User: The target is a helix-turn-helix protein from Xanthomonadaceae.

Target sequence: MANSHEPKRLNPQELSELHALPDDAVVTSIEAAAFLRLTPRTLAWTRSQRPESHPPHLVVGSRTIRYRMGDLRAHMKRRGADMEG

Starting minibinder: MKKIRVRMYNLDGSLAVEFEAIYLGKNGAFEVPYFLVLIEYDEESGTYNIETVTDYDVLLLADVILEDNVLKGRATRPGEEEVLYVVEIEIIEQ

All structures and binding outcomes here are computational estimates, and none has been measured.

The first candidate is I50L/L60D, at two binder strand positions with no steady target contact. How does it fare?

Advisor: The modelled interface deteriorates, so the starting design remains the current lead. The variant cannot be placed reliably on the target. A charge replacing leucine may disturb the binder's fold, but the two mutations cannot be judged separately.

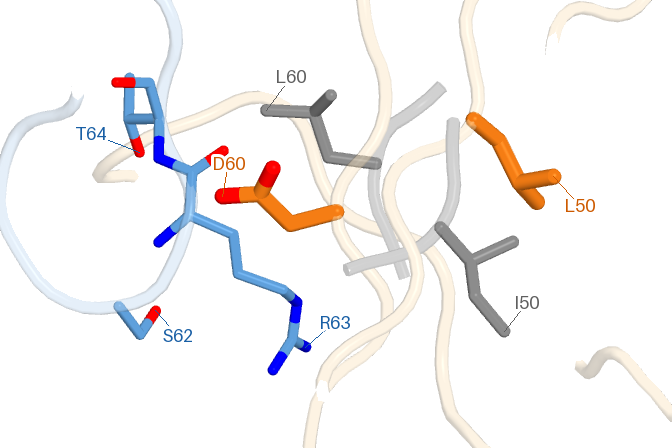
I50L/L60D is overlaid on the earlier pose, with old side chains gray, new ones orange, and target S62, R63 and T64 blue. Only one of the repeated predictions is pictured each time, with dashes for its possible hydrogen bonds; the text goes by what most predictions agree on, which may be fewer bonds.

User: What about E31H/D55N/L61F? Binder E31 forms a salt bridge with target R41, D55 rests against target T39, and L61 grazes target R63.

Advisor: This combination is predicted to be harmful and is set aside. There is no dependable pose from which to read new contacts. Removing two negative charges facing an arginine-rich site may contribute, though the larger side chain at 61 could too.

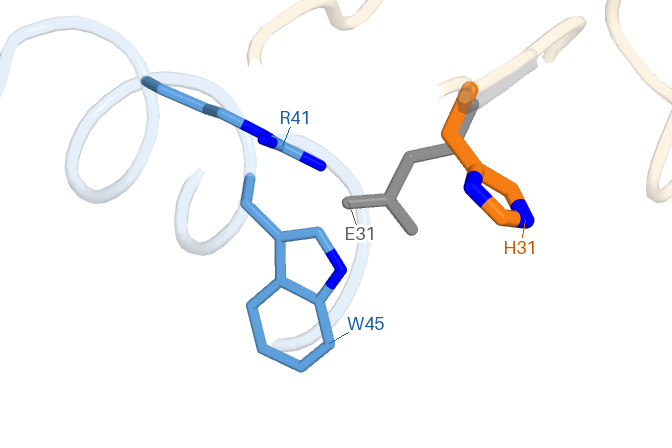
E31H is superimposed on the earlier pose beside target R41 and W45.

User: Binder F35, on a strand, lies against target M1. What does F35Y do?

Advisor: The modelled interface improves, and this candidate becomes the current lead. Y35 leaves target M1 and only brushes target R41. The added hydroxyl may suit a partly exposed position, but the contacts do not explain the gain.

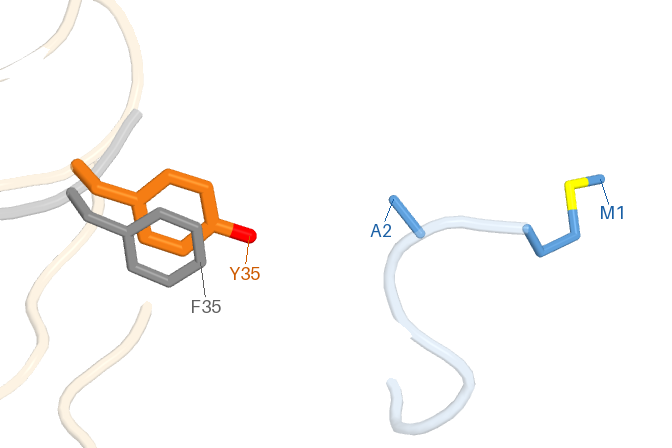
F35Y is shown with target M1 and A2.

User: Its strand neighbour L36 sits against A44 and W45 on a target helix. How about L36F?

Advisor: It is predicted to be harmful, so leucine stays. The ring keeps both partners and reaches target R41 and S48, while binder E31 gains a hydrogen bond to target W45. However, binder K26 loses its hydrogen bonds with target Q49. The extra bulk probably shifts how the binder sits along the helix.

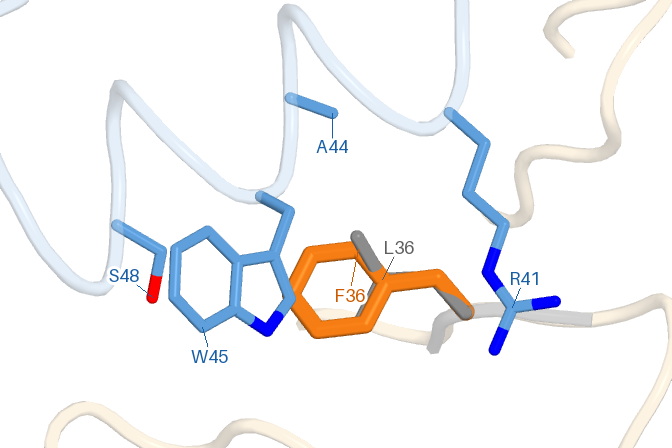
L36F appears among target R41, A44, W45 and S48.

User: And D55Q, in the binder loop that touches target T39?

Advisor: The modelled interface deteriorates, and aspartate is retained. Q55 still touches target T39, so no lost contact accounts for this. Glutamine's greater length or lack of charge may suit the loop less well.

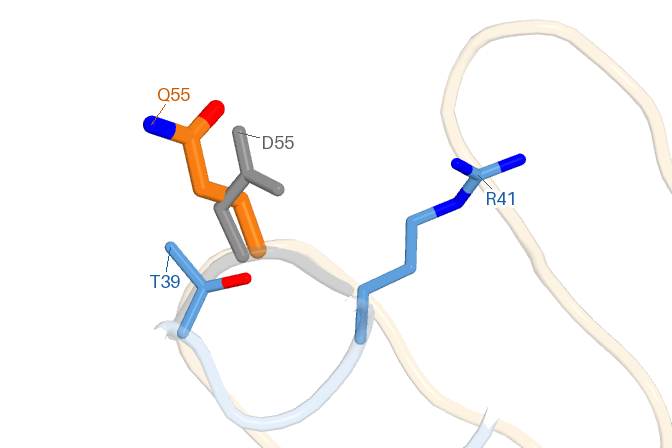
D55Q is drawn beside target T39 and R41.

User: In the current lead, loop residue P78 leans on target T28. What happens with P78D?

Advisor: This mutation is predicted to be helpful and joins F35Y in the current lead. D78 forms a salt bridge with target R66. Pairing opposite charges plausibly offers more than the proline's contact did.

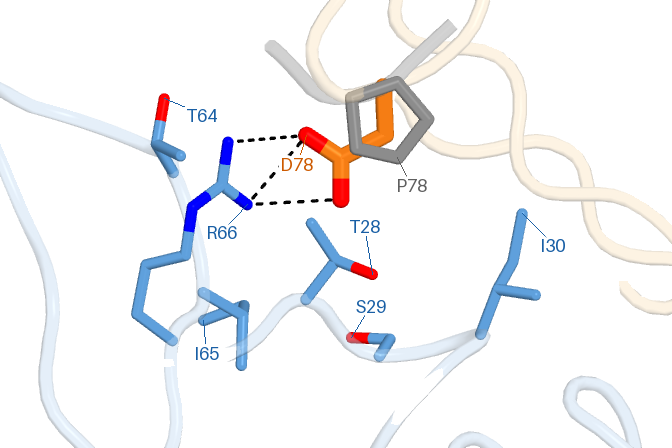
P78D is shown with nearby target residues, including T28, I30 and R66.

User: What about D55N alone, at the loop position against target T39?

Advisor: The modelled interface is essentially unchanged, and the current lead keeps D55. N55 holds the same contact with target T39. Asparagine resembles aspartate in size but is neutral, which suggests that glutamine's difficulty is length more than charge.

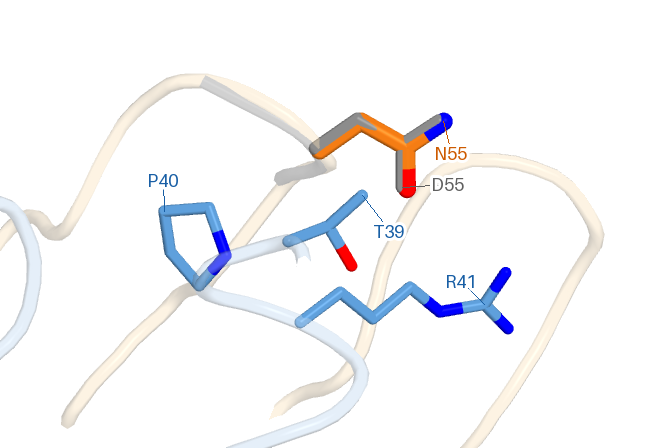
D55N is pictured with target T39, P40 and R41.

User: Consider A29L/N49W/V58Y, all on binder strands. A29 skims target S48 and Q49, N49 touches target R63 and hydrogen-bonds to the backbone of target S62, and V58 meets target I30.

Advisor: Together they are predicted to be harmful, and none is kept. L29 contacts target Q49, while W49 stays against target R63 without the hydrogen bond. Y58 spreads over target S29, I30 and P40 and hydrogen-bonds to target R47, and binder R77 reaches target K8 and I30. Yet target Q49 loses its contact with binder L24 and a hydrogen bond from binder K26. The larger side chains may gain their contacts by displacing that loop.

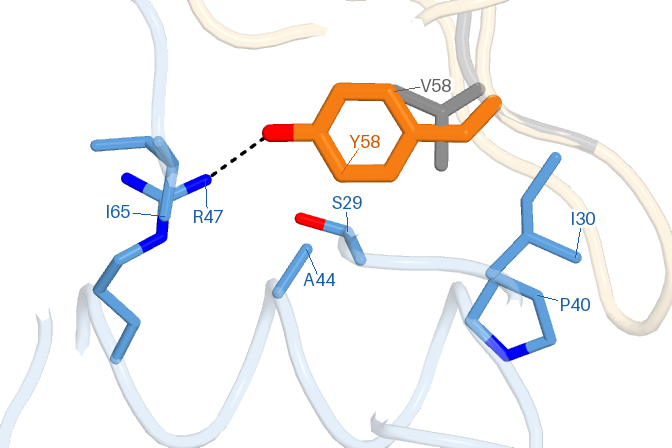
V58Y is displayed with target residues including S29, I30, P40 and R47.

User: How does N27L/E80D/L84H fare? In binder loops, N27 hydrogen-bonds to the backbone of target S48 and E80 grazes target K8. Strand residue L84 lies against target H5 and makes a backbone hydrogen bond to it.

Advisor: The modelled interface deteriorates sharply, so the current lead stands. L27 touches target S48, but its side chain cannot hydrogen-bond, and neither D80 nor H84 holds a steady contact. Losing attachments at both the target's helix and its N-terminal loop is a likely cause, though no single mutation can be blamed.

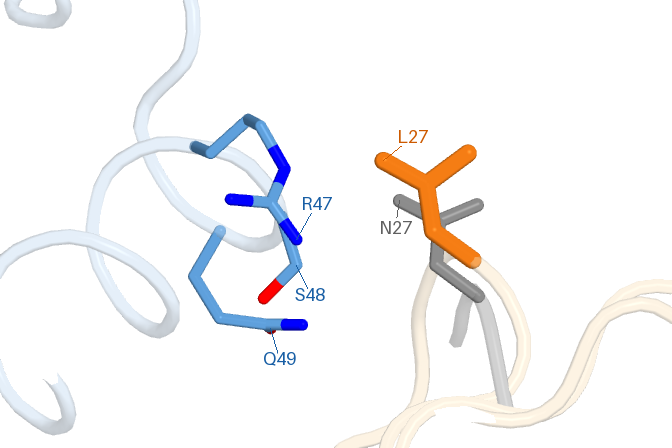
N27L is seen alongside target R47, S48 and Q49.

User: What of L24D/K26P/L84S? Binder loop residues L24 and K26 both touch target Q49, K26 with hydrogen bonds too, while L84 holds target H5.

Advisor: This candidate is predicted to be very harmful and is dropped. None of the new residues keeps a steady target contact. Hydrogen bonds from binder N27 to target S48 and binder L61 to target R63 also vanish, although binder A29 and E31 settle against target Q49 and W45, respectively. Proline restricts the backbone and lacks an amide hydrogen, so it may distort the loop, but its share is not isolated.

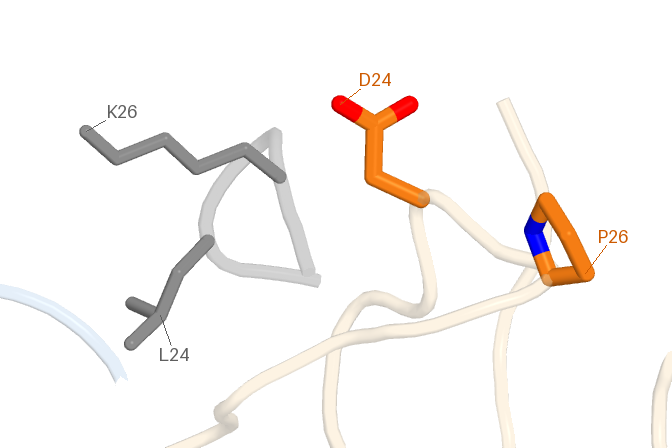
K26P and L24D are shown with the old binder overlaid on the new pose, and no target residue near enough to draw.

User: And A29G/Y85Q, on binder strands? A29 lightly touches target S48 and Q49, while Y85 contacts target H5 and hydrogen-bonds to target N3.

Advisor: The pair is predicted to be harmless but offers no advantage, so it is not adopted. G29 keeps the light contacts, and Q85 stays against target H5 without the bond to N3. Binder P33 gains a backbone hydrogen bond to target R41, which may offset that loss.

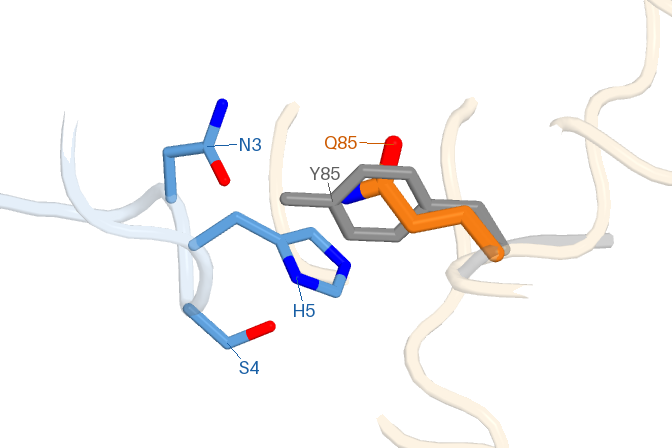
Y85Q appears next to target N3, S4 and H5.

User: What does L24D do alone, given that the leucine rests on target Q49?

Advisor: The modelled interface deteriorates, though less than with L24D/K26P/L84S, and L24 stays. D24 scarcely reaches target Q49. A short, charged side chain probably cannot replace the nonpolar surface that leucine lays against the glutamine.

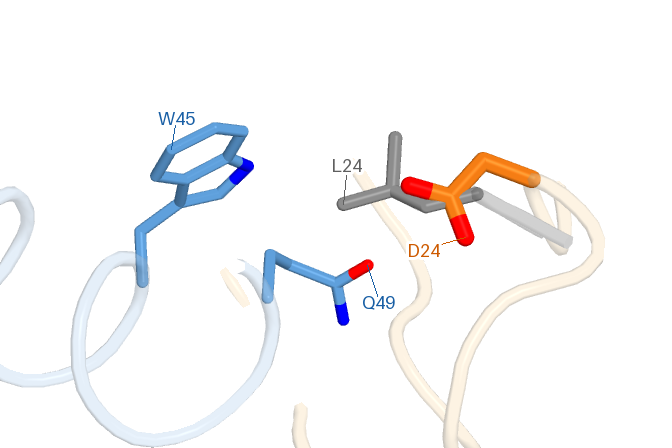
L24D is drawn with target W45 and Q49.

User: How about D55T, again at the loop contact with target T39?

Advisor: Threonine is predicted to be harmful here and is not kept. T55 still touches target T39. Since asparagine is tolerated while glutamine and threonine are not, the loop may need aspartate's shape, without extra length or a branch next to the backbone.

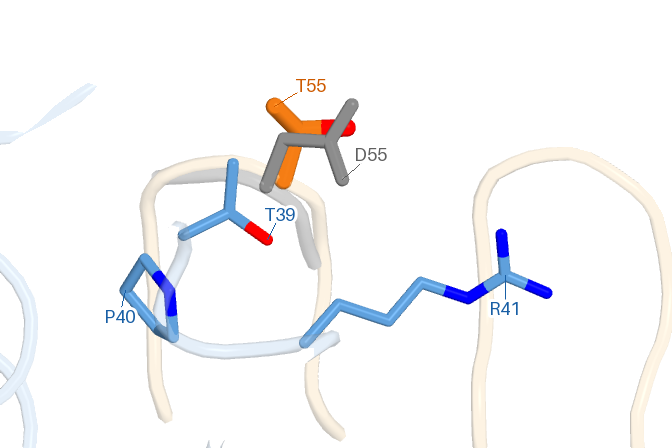
D55T is shown near target T39, P40 and R41.

User: L15F/L59F changes a binder loop residue and a strand residue, neither in steady contact with the target. What follows?

Advisor: The modelled interface improves, and both mutations enter the current lead. Neither phenylalanine makes a lasting target contact, though binder R77 now meets target K8. The rings may adjust the binder's internal packing, but that is an inference, and either could be responsible.

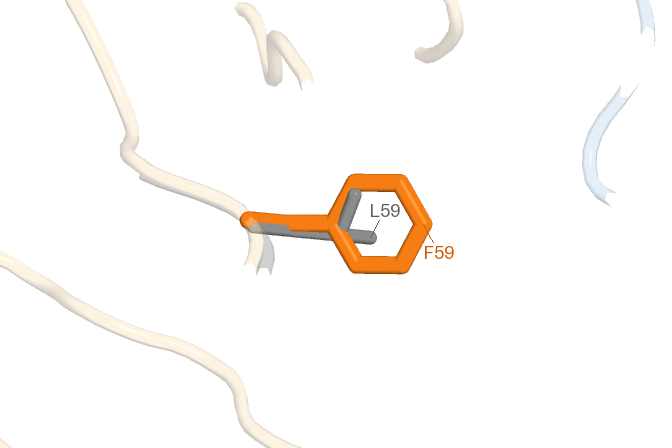
L59F is pictured with no target residue close enough to include.

User: Binder strand residue L38 sits against target S48. What is the effect of L38K?

Advisor: It is predicted to be harmful, so leucine remains. K38 has no stable contact with the target. Lysine probably turns toward solvent, and a positive charge seems poorly suited to this arginine-rich helix.

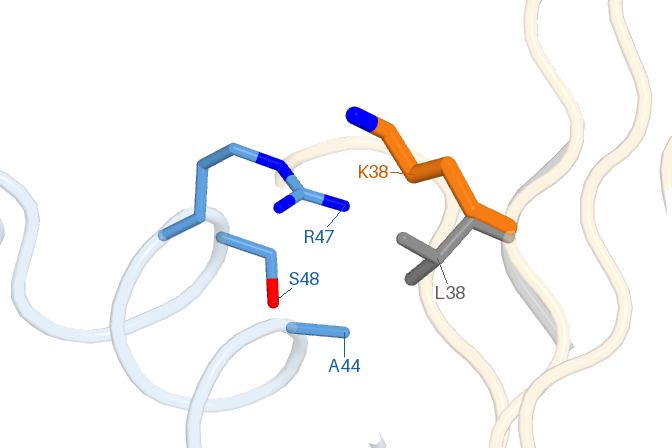
L38K is displayed with target A44, R47 and S48.

User: What about V32A/Y34D/T52V? Binder strand residues V32 and T52 have no steady target contact in the current lead, and loop residue Y34 just brushes target R41.

Advisor: The set is predicted to be helpful and is carried forward. A32 and D34 touch target R41 only lightly, and V52 makes no steady contact. Binder P33 gains a backbone hydrogen bond to that arginine, while binder E31 loses its salt bridge to it and binder L61 loses a backbone bond to target R63. Smaller side chains and a nearby negative charge may accommodate the arginine better, but the credit belongs to the set.

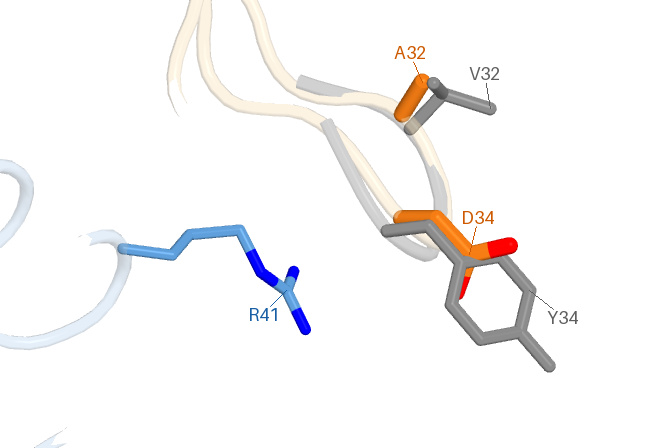
Y34D and V32A are seen beside target R41.

User: Binder loop residue D57 lies against target P7. How does D57P fare?

Advisor: The modelled interface deteriorates greatly, and D57 is retained. P57 still meets target P7, but the backbone-to-backbone hydrogen bond between binder T54 and target R41 disappears. Proline's rigid ring likely bends the loop away from the shape that bond needs.

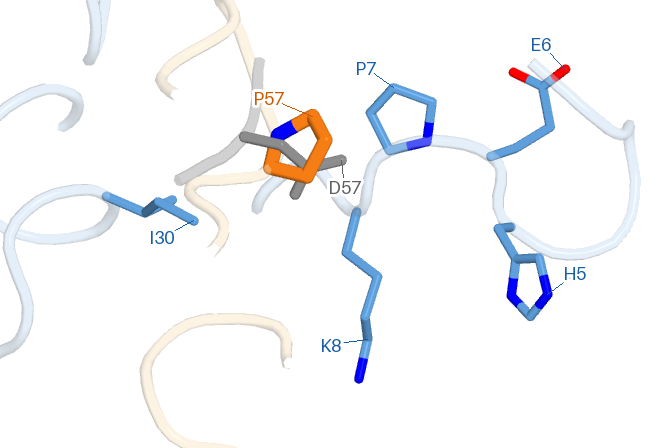
D57P appears with target H5, E6, P7, K8 and I30.

User: And E43P/N49D/T54N? Binder loop residue E43 has no steady target contact, strand residue N49 touches target R63, and loop residue T54 makes that backbone bond with target R41.

Advisor: The modelled interface stays about the same, so the current lead is unchanged. P43 remains out of contact, N54 preserves the backbone bond, and D49 keeps target R63 while hydrogen-bonding to target S62. Binder R77 reaches target I30 and binder L84 gains a backbone bond to target H5, but binder K26 loses one to target Q49. These shifts may cancel out.

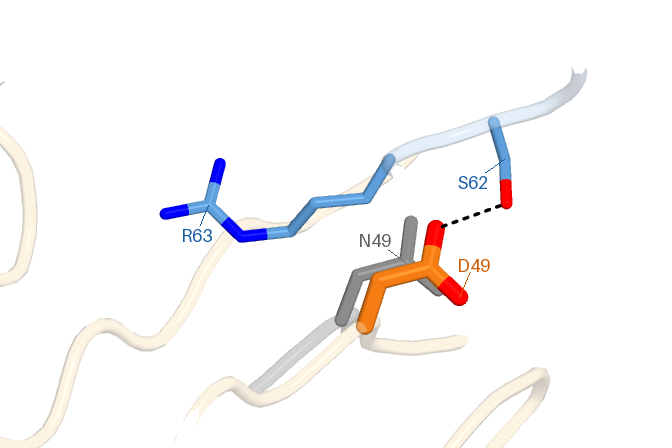
N49D is shown next to target S62 and R63.

User: Which design ranks best overall?

Advisor: The one carrying L15F/V32A/Y34D/F35Y/T52V/L59F/P78D. Its modelled interface is far better than the starting design's and is predicted with confidence.

Its sequence: MKKIRVRMYNLDGSFAVEFEAIYLGKNGAFEAPDYLVLIEYDEESGTYNIEVVTDYDVFLLADVILEDNVLKGRATRDGEEEVLYVVEIEIIEQ

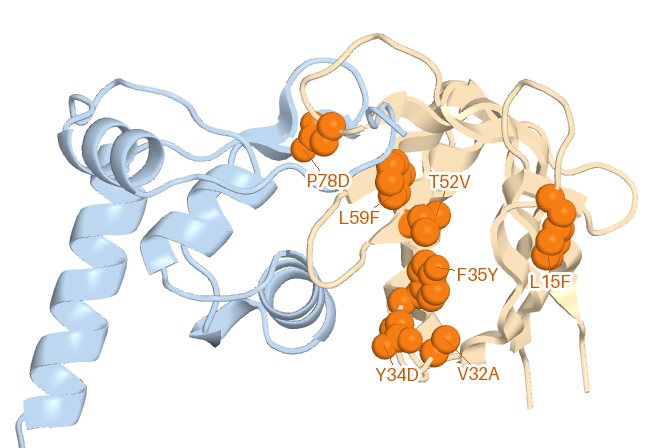
The whole final complex has the target in pale blue and the binder in pale orange, with side chains that differ from the start as orange spheres.

User: What does this target want from a binder?

Advisor: The predictions favor moderately sized nonpolar side chains along the target helix from P40 to Q49. Binder V53 and L36 cover the region around target R41 and A44, L38 meets target S48, and L24 meets target Q49. Hydrogen bonds frame this patch: binder K26 and N27 hold target Q49 and S48, and the backbones of binder P33 and T54 hold target R41.

They also favor acidic residues facing the target's arginines. The clearest case is binder D78 with target R66, while binder E51 pairs with target R47 and D55 with target R41. At binder position 55, shape seems to matter more than charge, with aspartate or asparagine preferred. Binder Y56, D57, R77, L84 and Y85 attach to the target's N-terminal loop. F35Y, L15F/L59F and V32A/Y34D/T52V are predicted to help despite little direct contact.

The predictions argue against aspartate at binder position 24, lysine at 38, phenylalanine at 36, glutamine or threonine at 55, and proline at 57. They also disfavor combinations that loosen the binder's loop from 24 to 27 together with its hold on target H5. Extra contacts from bulky side chains do not appear to repay the hydrogen bonds lost alongside them.